The target is a hemerythrin-like domain-containing protein from Candidatus Moranbacteria. Its site is mostly helical and mixes nonpolar side chains with histidines and acidic residues. The binder is an 83-residue minibinder that meets this site with its second and third helices.

Target sequence: MNREIIIELKDEHRRIITLLNEVDMNGSQEKVKELILALQGIVVQHLHKEDTLIYPELLHSKNESIIMLGNGFLHSMTEYSVIFVDVTRRILESTNQFDSLLKEDYKKIKDKIKDRIFIEEKALFPVYEGLGEKQL

Starting binder sequence: NERRVRREVRLAIAILRRLVRLLRKPGISPADRRRVRRYIRILREILRRLARAVSSRERRRTYELLVLLRRRATRFYRYVRRR

Folding the sequences together gives this model.
């Protein structure tokens, strides 16, 4: 069991949620862009960490149910990674006030990321931790 | 690092071709077919963004996402093909 990796990932989740909540699309554009730059950095690194440290253990398990769960989790959010990069790029490139479509798109991706974090902590991480217990 | 970018673009195009052929796999489930189509759309979009990236920051972040998505698509292709 690698509790240190799960602790790190949960800590990153808390930082991501904090940053997501601090973004006020009706507030200062300069402040929003500052927060979005920080958010881009942590999210991309977080996804790479999961892909290299968590998912391989599930996908290479001898238990078919665990393999199917790992594939389901890994592939179900892939399009949201692209949407996240698109929304954050549009924010950073804005030269005018944020329009209502961009504000709505930000809210949608924020809510999807929070939902994903919840499911990872409730379902994915316990399965990963269970694999480590078998090594005892 | 233009050599690394060109290599990852070639790999993404190769996996795109494999995913397109996978749509014709006998017995592919509707859920897997939808996810294959999603990967095709996503990879095409990221390749277009990489080609149009104007700043070093945008290009680097798009490249990082391409590598992640290409690796995920490869894992997905192998998973569906084996079923």
């Amino acid at each position: 069991m690698n509790r240190e990796i799960i602790i790190e990932l949960k800590d990153e989740h808390r930082r991501i949620i904090t940053l997501l909540n601090e973004v006020d699309m009706n507030g200062s554009q300069e402040k929003v862009k500052e927060l979005i730059l920080a958010l881009q950095g942590i999210v991309v690194q977080h996804l790479h960490k999961e892909d290299t440290l968590i998912y391989p253990e599930l996908l290479h398990s001898k238990n078919e149910s665990i393999i199917m769960l790992g594939n389901g989790f890994l592939h179900s959010m892939t399009e949201y990674s692209v949407i996240f990069v698109d929304v954050t790029r549009r924010i950073l490139e804005s030269t005018n006030q944020f329009d209502s479509l961009l504000k709505e798109d930000y809210k949608k991706i924020k809510d999807k990321i929070k939902d994903r974090i919840f499911i990872e902590e409730k379902a994915l991480f316990p399965v990963y931790e269970g694999l480590g217990e078998k090594q005892l | 690092n233009e050599r690394r970018v060109r290599r990852e673009v070639r790999l993404a195009i190769a996996i795109l071709r494999r995913l397109v052929r996978l749509l014709r796999k006998p017995g592919i489930s509707p859920a897997d077919r939808r996810r294959v189509r999603r990967y095709i759309r996503i990879l095409r979009e990221i390749l277009r963004r990489l080609a149009r990236a104007v700043s070093s920051r945008e290009r680097r972040r798009t490249y990082e996402l391409l590598v992640l998505l290409r690796r995920r698509a490869t894992r997905f292709y192998r998973y569906v093909r084996r079923r």

All structures and binding effects here are computed, and none is measured. Each step changes the binder and is compared with the parent sequence, the best design up to that point.

What does R38W+L69I do to the starting design?

Result: Predicted affinity decreases. Binder Arg38 forms a salt bridge with target Glu79, which tryptophan cannot keep, while binder Leu69 only grazes target Thr78 and Val82. The variant has no reliable placement, and the two changes cannot be separated.

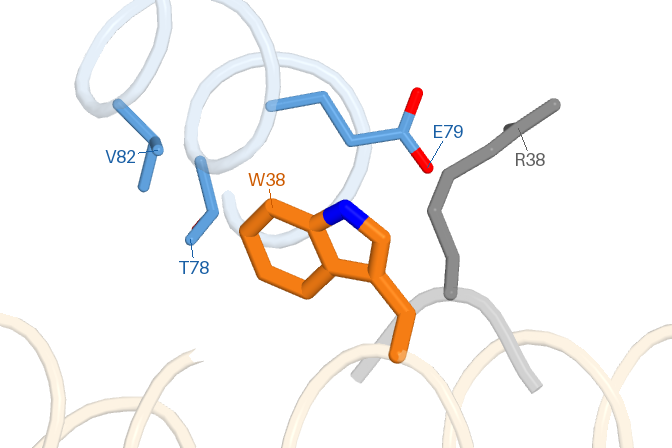
R38W near target Thr78, Glu79 and Val82, with the old side chain gray, the new one orange and target residues blue. The close-ups each come from a single predicted structure, whose polar contacts are dashed; the text goes by what most predictions agree on, which may be fewer bonds.

How does Y39Q+I42E, in the second helix, fare?

Result: The modelled interface deteriorates sharply. Binder Tyr39 hydrogen-bonds to and rests against target His75 and Thr78, and binder Ile42 lies on target Thr78, Glu79 and Val82. Removing the ring and putting an acid near Glu79 may both hurt, and no dependable pose emerges.

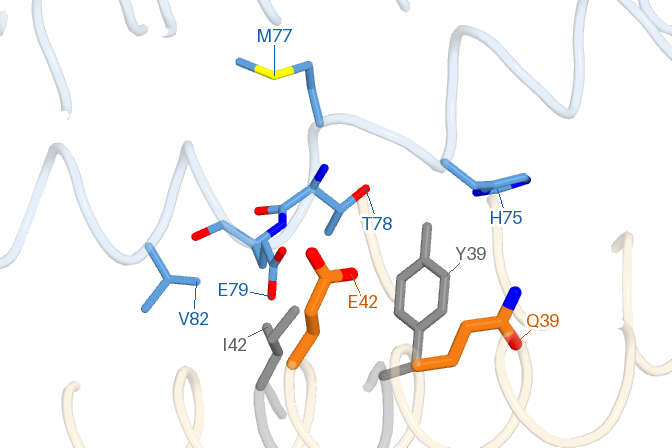
Y39Q+I42E laid onto the parent's pose, near target His75, Thr78, Glu79 and Val82.

What follows from the charge reversal R72D?

Result: It is computed to be highly unfavorable. Binder Arg72 pairs with target Asp51, leans on Leu74 and hydrogen-bonds to Thr78. Aspartate is shorter and would probably repel Asp51, which may explain why the binder's position becomes uncertain.

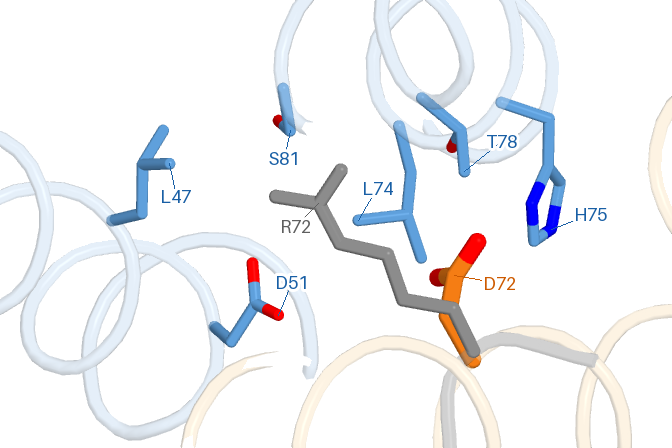
R72D laid onto the parent's pose, near target Asp51, Leu74 and Thr78.

How does R35K+Y79S compare with the parent sequence?

Result: It comes out far behind in the prediction. Binder Arg35 touches target His75, and binder Tyr79 covers target Asn71. Lysine keeps the charge, but both replacements give up a flat group that can lie against a neighbor. No convincing complex is found, and either change could be responsible.

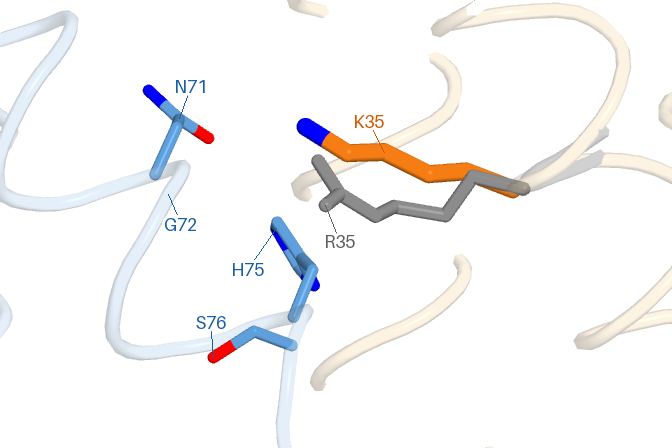
R35K laid onto the parent's pose, near target Asn71 and His75.

What about E64I+F76D, in the third helix?

Result: The pair is predicted to impair binding severely, leaving the pose unresolved. Binder Glu64 only brushes target Val44, whereas binder Phe76 sits against target His75. Trading that ring for an acid is a plausible cause, though neither change is isolated.

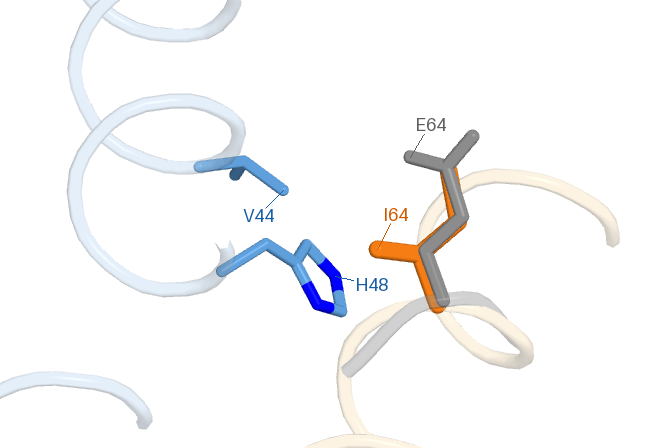
E64I laid onto the parent's pose, near target Val44 and His48.

What is the effect of R61Q?

Result: Predicted affinity drops. Binder Arg61 rests against target Gln40, but glutamine only skims Leu37, Gln40 and Gly41. The shorter side chain seems to lack the reach needed here.

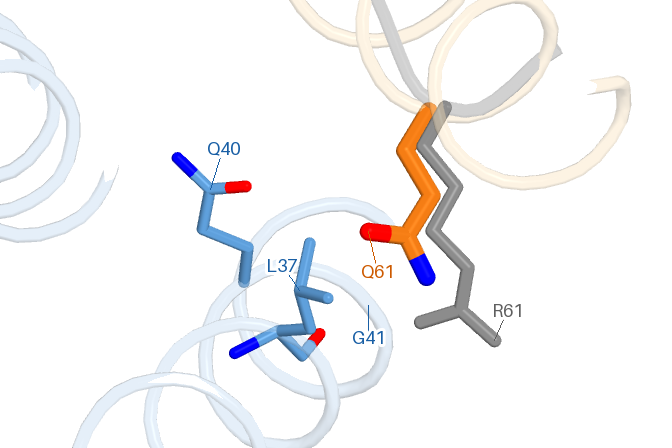
R61Q near target Leu37, Gln40 and Gly41, with the old binder laid onto the new pose.

How does E64L fare?

Result: The modelled interface improves, and E64L joins the parent sequence. Where glutamate scarcely reaches target Val44, binder Leu64 has a backbone hydrogen bond to target His48, and binder Val67 now meets His48 too. Leucine's side chain cannot hydrogen-bond, so it probably helps indirectly, letting the helix settle beside a nonpolar patch.

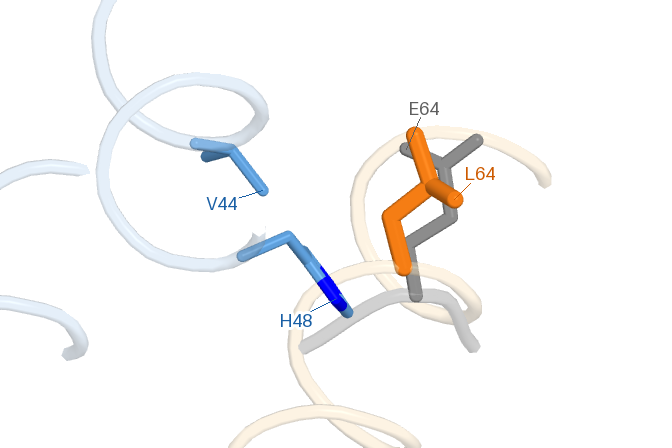
E64L near target Val44 and His48.

What does R49F do in this background?

Result: The change is computed to be unfavorable. Binder Arg49 has a salt bridge with target Asp86, while phenylalanine lies against Val85, Asp86 and Arg89. In this setting, the added surface apparently does not repay the lost charge pair.

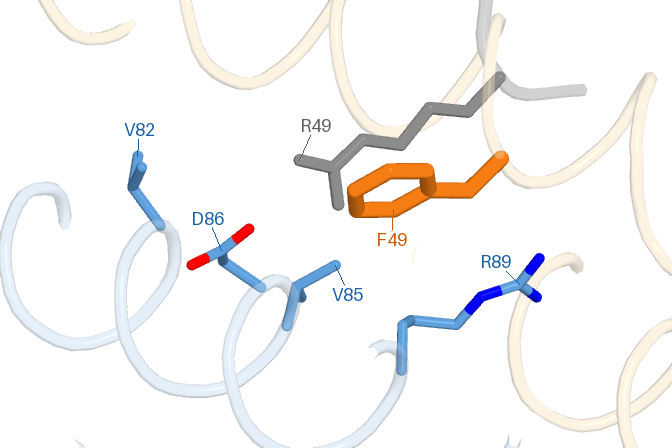
R49F near target Val82, Val85, Asp86 and Arg89.

What happens with E45G?

Result: Predicted affinity decreases steeply, and the binder has no trustworthy placement. Binder Glu45 makes only marginal contact with target Val82, too little to explain the result. Glycine's flexibility may destabilize the second helix.

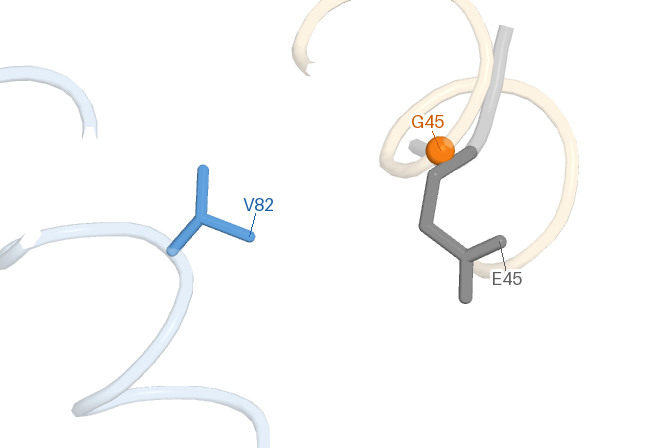
E45G near target Val82.

How does R61N compare?

Result: It falls behind in the prediction. Asparagine exchanges binder Arg61's hydrogen bond and packing with target Gln40 for a hydrogen bond to the backbone of target Leu37, and the binder shifts. Binder Glu45 and Arg49 gain salt bridges to target Arg89 and Glu93, but binder Tyr39, Ile42 and Arg49 lose their packing against target His75, Glu79 and Asp86, respectively. New salt bridges need not make up for a displaced interface.

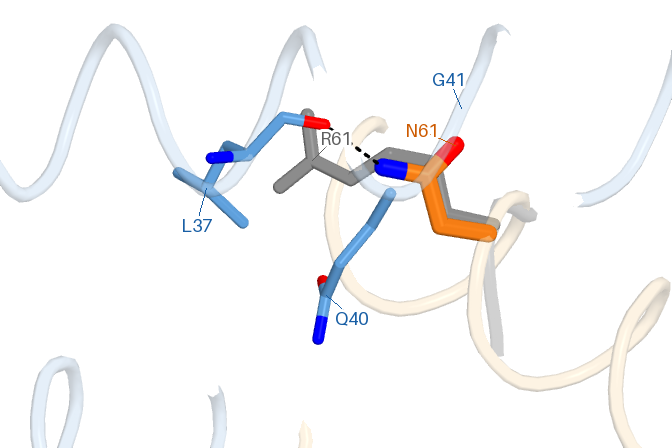
R61N near target Leu37, Gln40 and Gly41, with the old binder laid onto the new pose.

What does V67M do?

Result: The modelled interface deteriorates greatly, with no firm pose. Binder Val67 nestles against target His48. Methionine is also nonpolar, but its longer chain may not fit the same space.

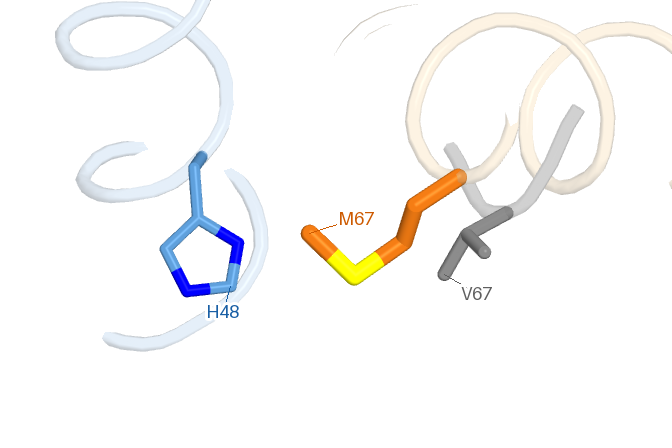
V67M near target His48.

And L68M, one position along?

Result: This is predicted to impair binding heavily. Binder Leu68 fits against target Leu47 and His48, while the methionine variant cannot be placed with confidence. Leucine's branched shape seems to matter beyond its nonpolar character.

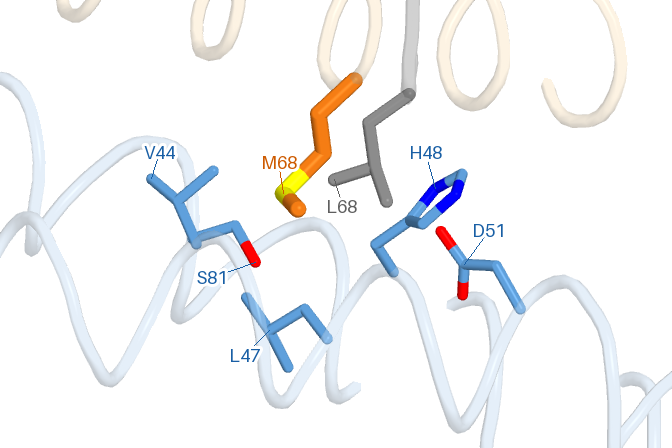
L68M near target Leu47, His48 and Asp51.

What is the outcome of L64F+R75D?

Result: Predicted affinity falls a long way, and the pose is uncertain. Binder Leu64 has the backbone bond to target His48, and binder Arg75 lightly touches target Asp51, Pro56, Leu59, Leu74 and His75. A bulky ring could disturb that bond, or the new acid could repel Asp51; the pair does not show which.

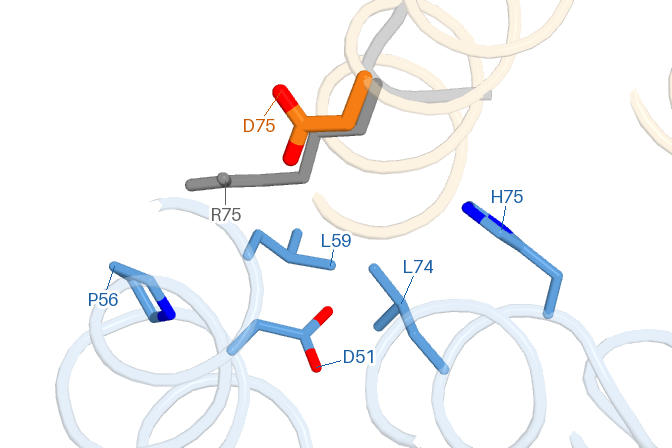
R75D laid onto the parent's pose, near target Asp51, Leu59, Leu74 and His75.

How does Y79D fare?

Result: It is computed to be strongly unfavorable. Binder Tyr79 lays its ring against target Asn71, a contact that small, charged aspartate is unlikely to reproduce. No well-defined complex results.

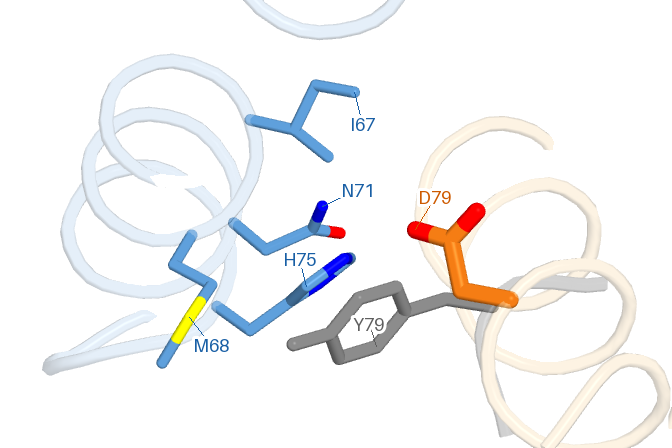
Y79D laid onto the parent's pose, near target Met68, Asn71 and His75.

What does R38N+R72M bring?

Result: The variant trails far behind in the prediction, without a credible pose. The changes remove binder Arg38's salt bridge to target Glu79 and binder Arg72's to target Asp51. Methionine also cannot supply Arg72's hydrogen bonds to target Thr78 and the Leu74 backbone. Either loss could contribute.

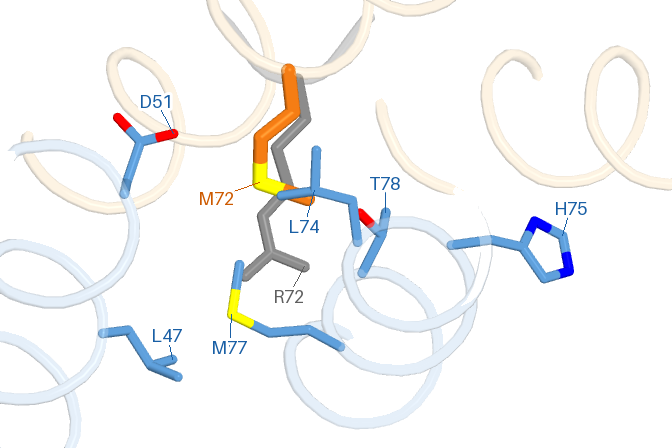
R72M near target Asp51, Leu74 and Thr78.

How does R49F+F76W compare with the parent sequence?

Result: Predicted affinity increases greatly, and both changes are carried forward. Binder Phe49 gives up the salt bridge to target Asp86 and spreads over Val82, Val85 and Asp86, while binder Trp76 keeps phenylalanine's contact with target His75. Binder Glu45 now presses on target Val82, and binder Arg72 loses packing against target Asp51 but retains the salt bridge.

R49F alone is unfavorable on the same parent, so adding F76W turns the outcome around, perhaps through its broader ring. Without a test of F76W alone, it is unclear whether Phe49 helps.

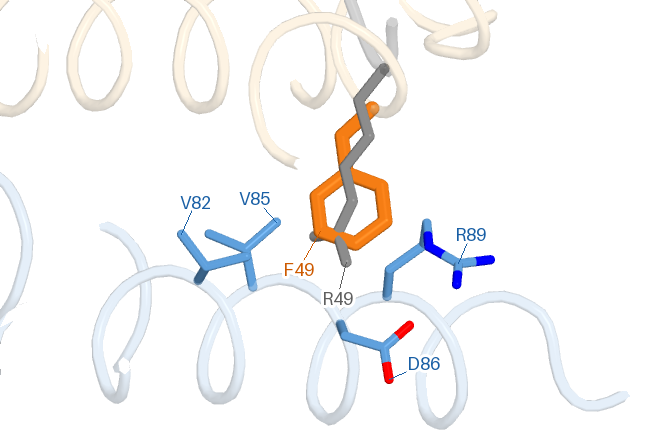
R49F near target Val82, Val85, Asp86 and Arg89.

What is the effect of V67G?

Result: The modelled interface deteriorates markedly. Unlike binder Val67 against target His48, glycine holds no lasting contact. Binder Leu64 gains contact with target Val44 but loses its backbone bond to His48, and binder Leu68 also leaves His48. With methionine unfavorable too, valine's compact size appears to suit this spot.

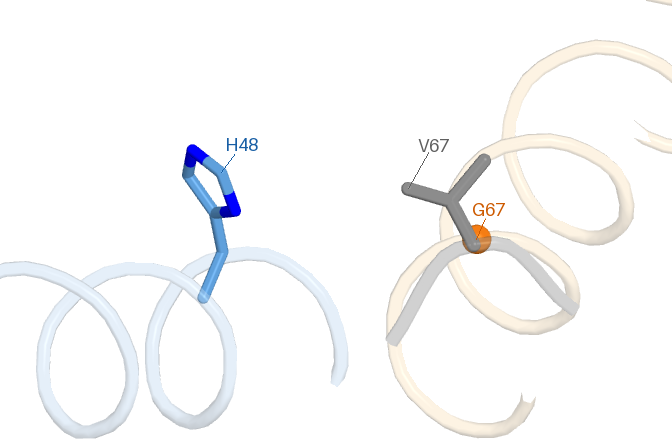
V67G near target His48.

What happens with Y79W?

Result: It is predicted to impair binding substantially. The ring at binder position 79 moves from target Asn71 to His75, and the pose shifts. Binder Arg35 and Tyr39 lose interactions with His75, and binder Arg38 loses packing against target Glu79. Arg35 instead pairs with Glu79, while Arg38 and Tyr39 meet target Val82. Tryptophan may crowd a histidine that already has several partners.

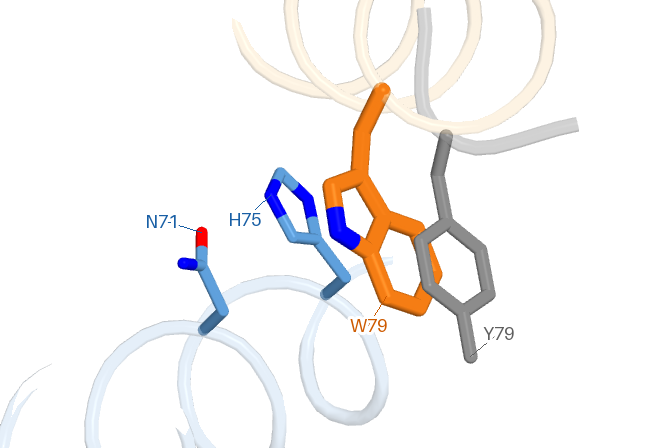
Y79W near target Asn71 and His75, with the old binder laid onto the new pose.

What does E45G do in the current parent sequence?

Result: It comes out far behind in the prediction. Binder Glu45 rests on target Val82, whereas glycine just grazes target Arg89 in a shifted pose. Binder Arg35 and Arg41 gain salt bridges to target Glu79 and Asp86, but binder Tyr39 leaves target His75 for Val82, and binder Arg38 loses packing against Glu79. Since glycine also hurts where Glu45 has little contact, helix stability is a plausible common cause.

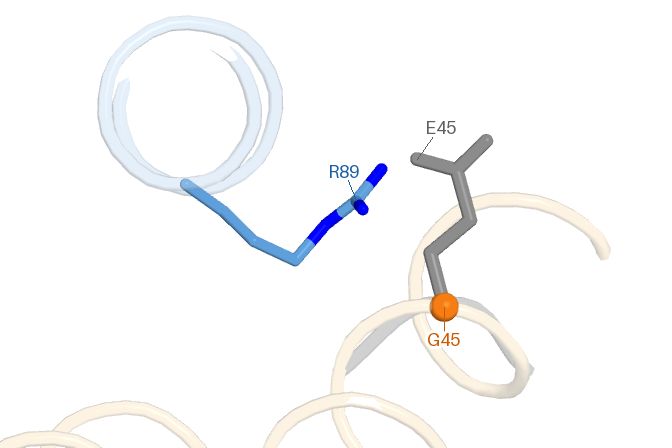
E45G near target Arg89, with the old binder laid onto the new pose.

The best design overall is R49F+E64L+F76W, which comes out far ahead of the start and has a confidently predicted interface.

Final binder sequence: NERRVRREVRLAIAILRRLVRLLRKPGISPADRRRVRRYIRILREILRFLARAVSSRERRRTYLLLVLLRRRATRWYRYVRRR

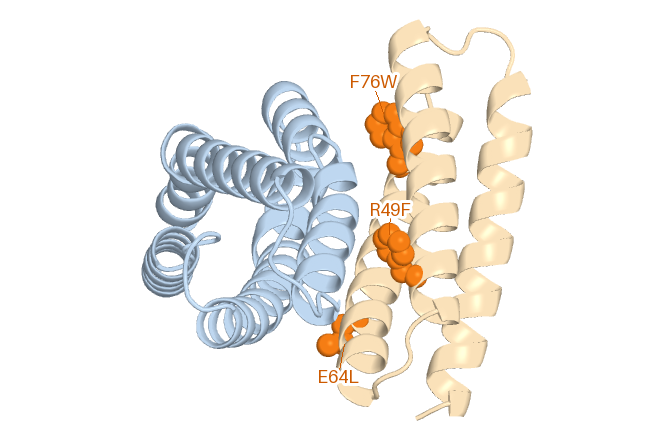
The whole final complex, with the target pale blue, the binder pale orange and the side chains that differ from the start as orange spheres.

For this target, the predictions favor a binder that surrounds His75 and grips the patch at Leu47 and His48. Binder Arg35, Tyr39 and Trp76 meet His75, with Tyr79 on neighboring Asn71. Around target His48, they favor leucine at binder position 64, valine at 67 and leucine at 68. Binder Ile42, Leu65 and Phe49 cover the region of target Val82 and Val85, although Phe49 is supported only alongside Trp76.

Among charged residues, the predictions favor binder Arg72 opposite target Asp51 and the long Arg61 at target Gln40. Binder Arg38 opposite target Glu79 also looks worth keeping, though it is only ever changed in pairs. They disfavor aspartate at binder positions 72 and 79, glycine at 45 and 67, methionine at 67 and 68, shorter amides at 61, and tryptophan at 79.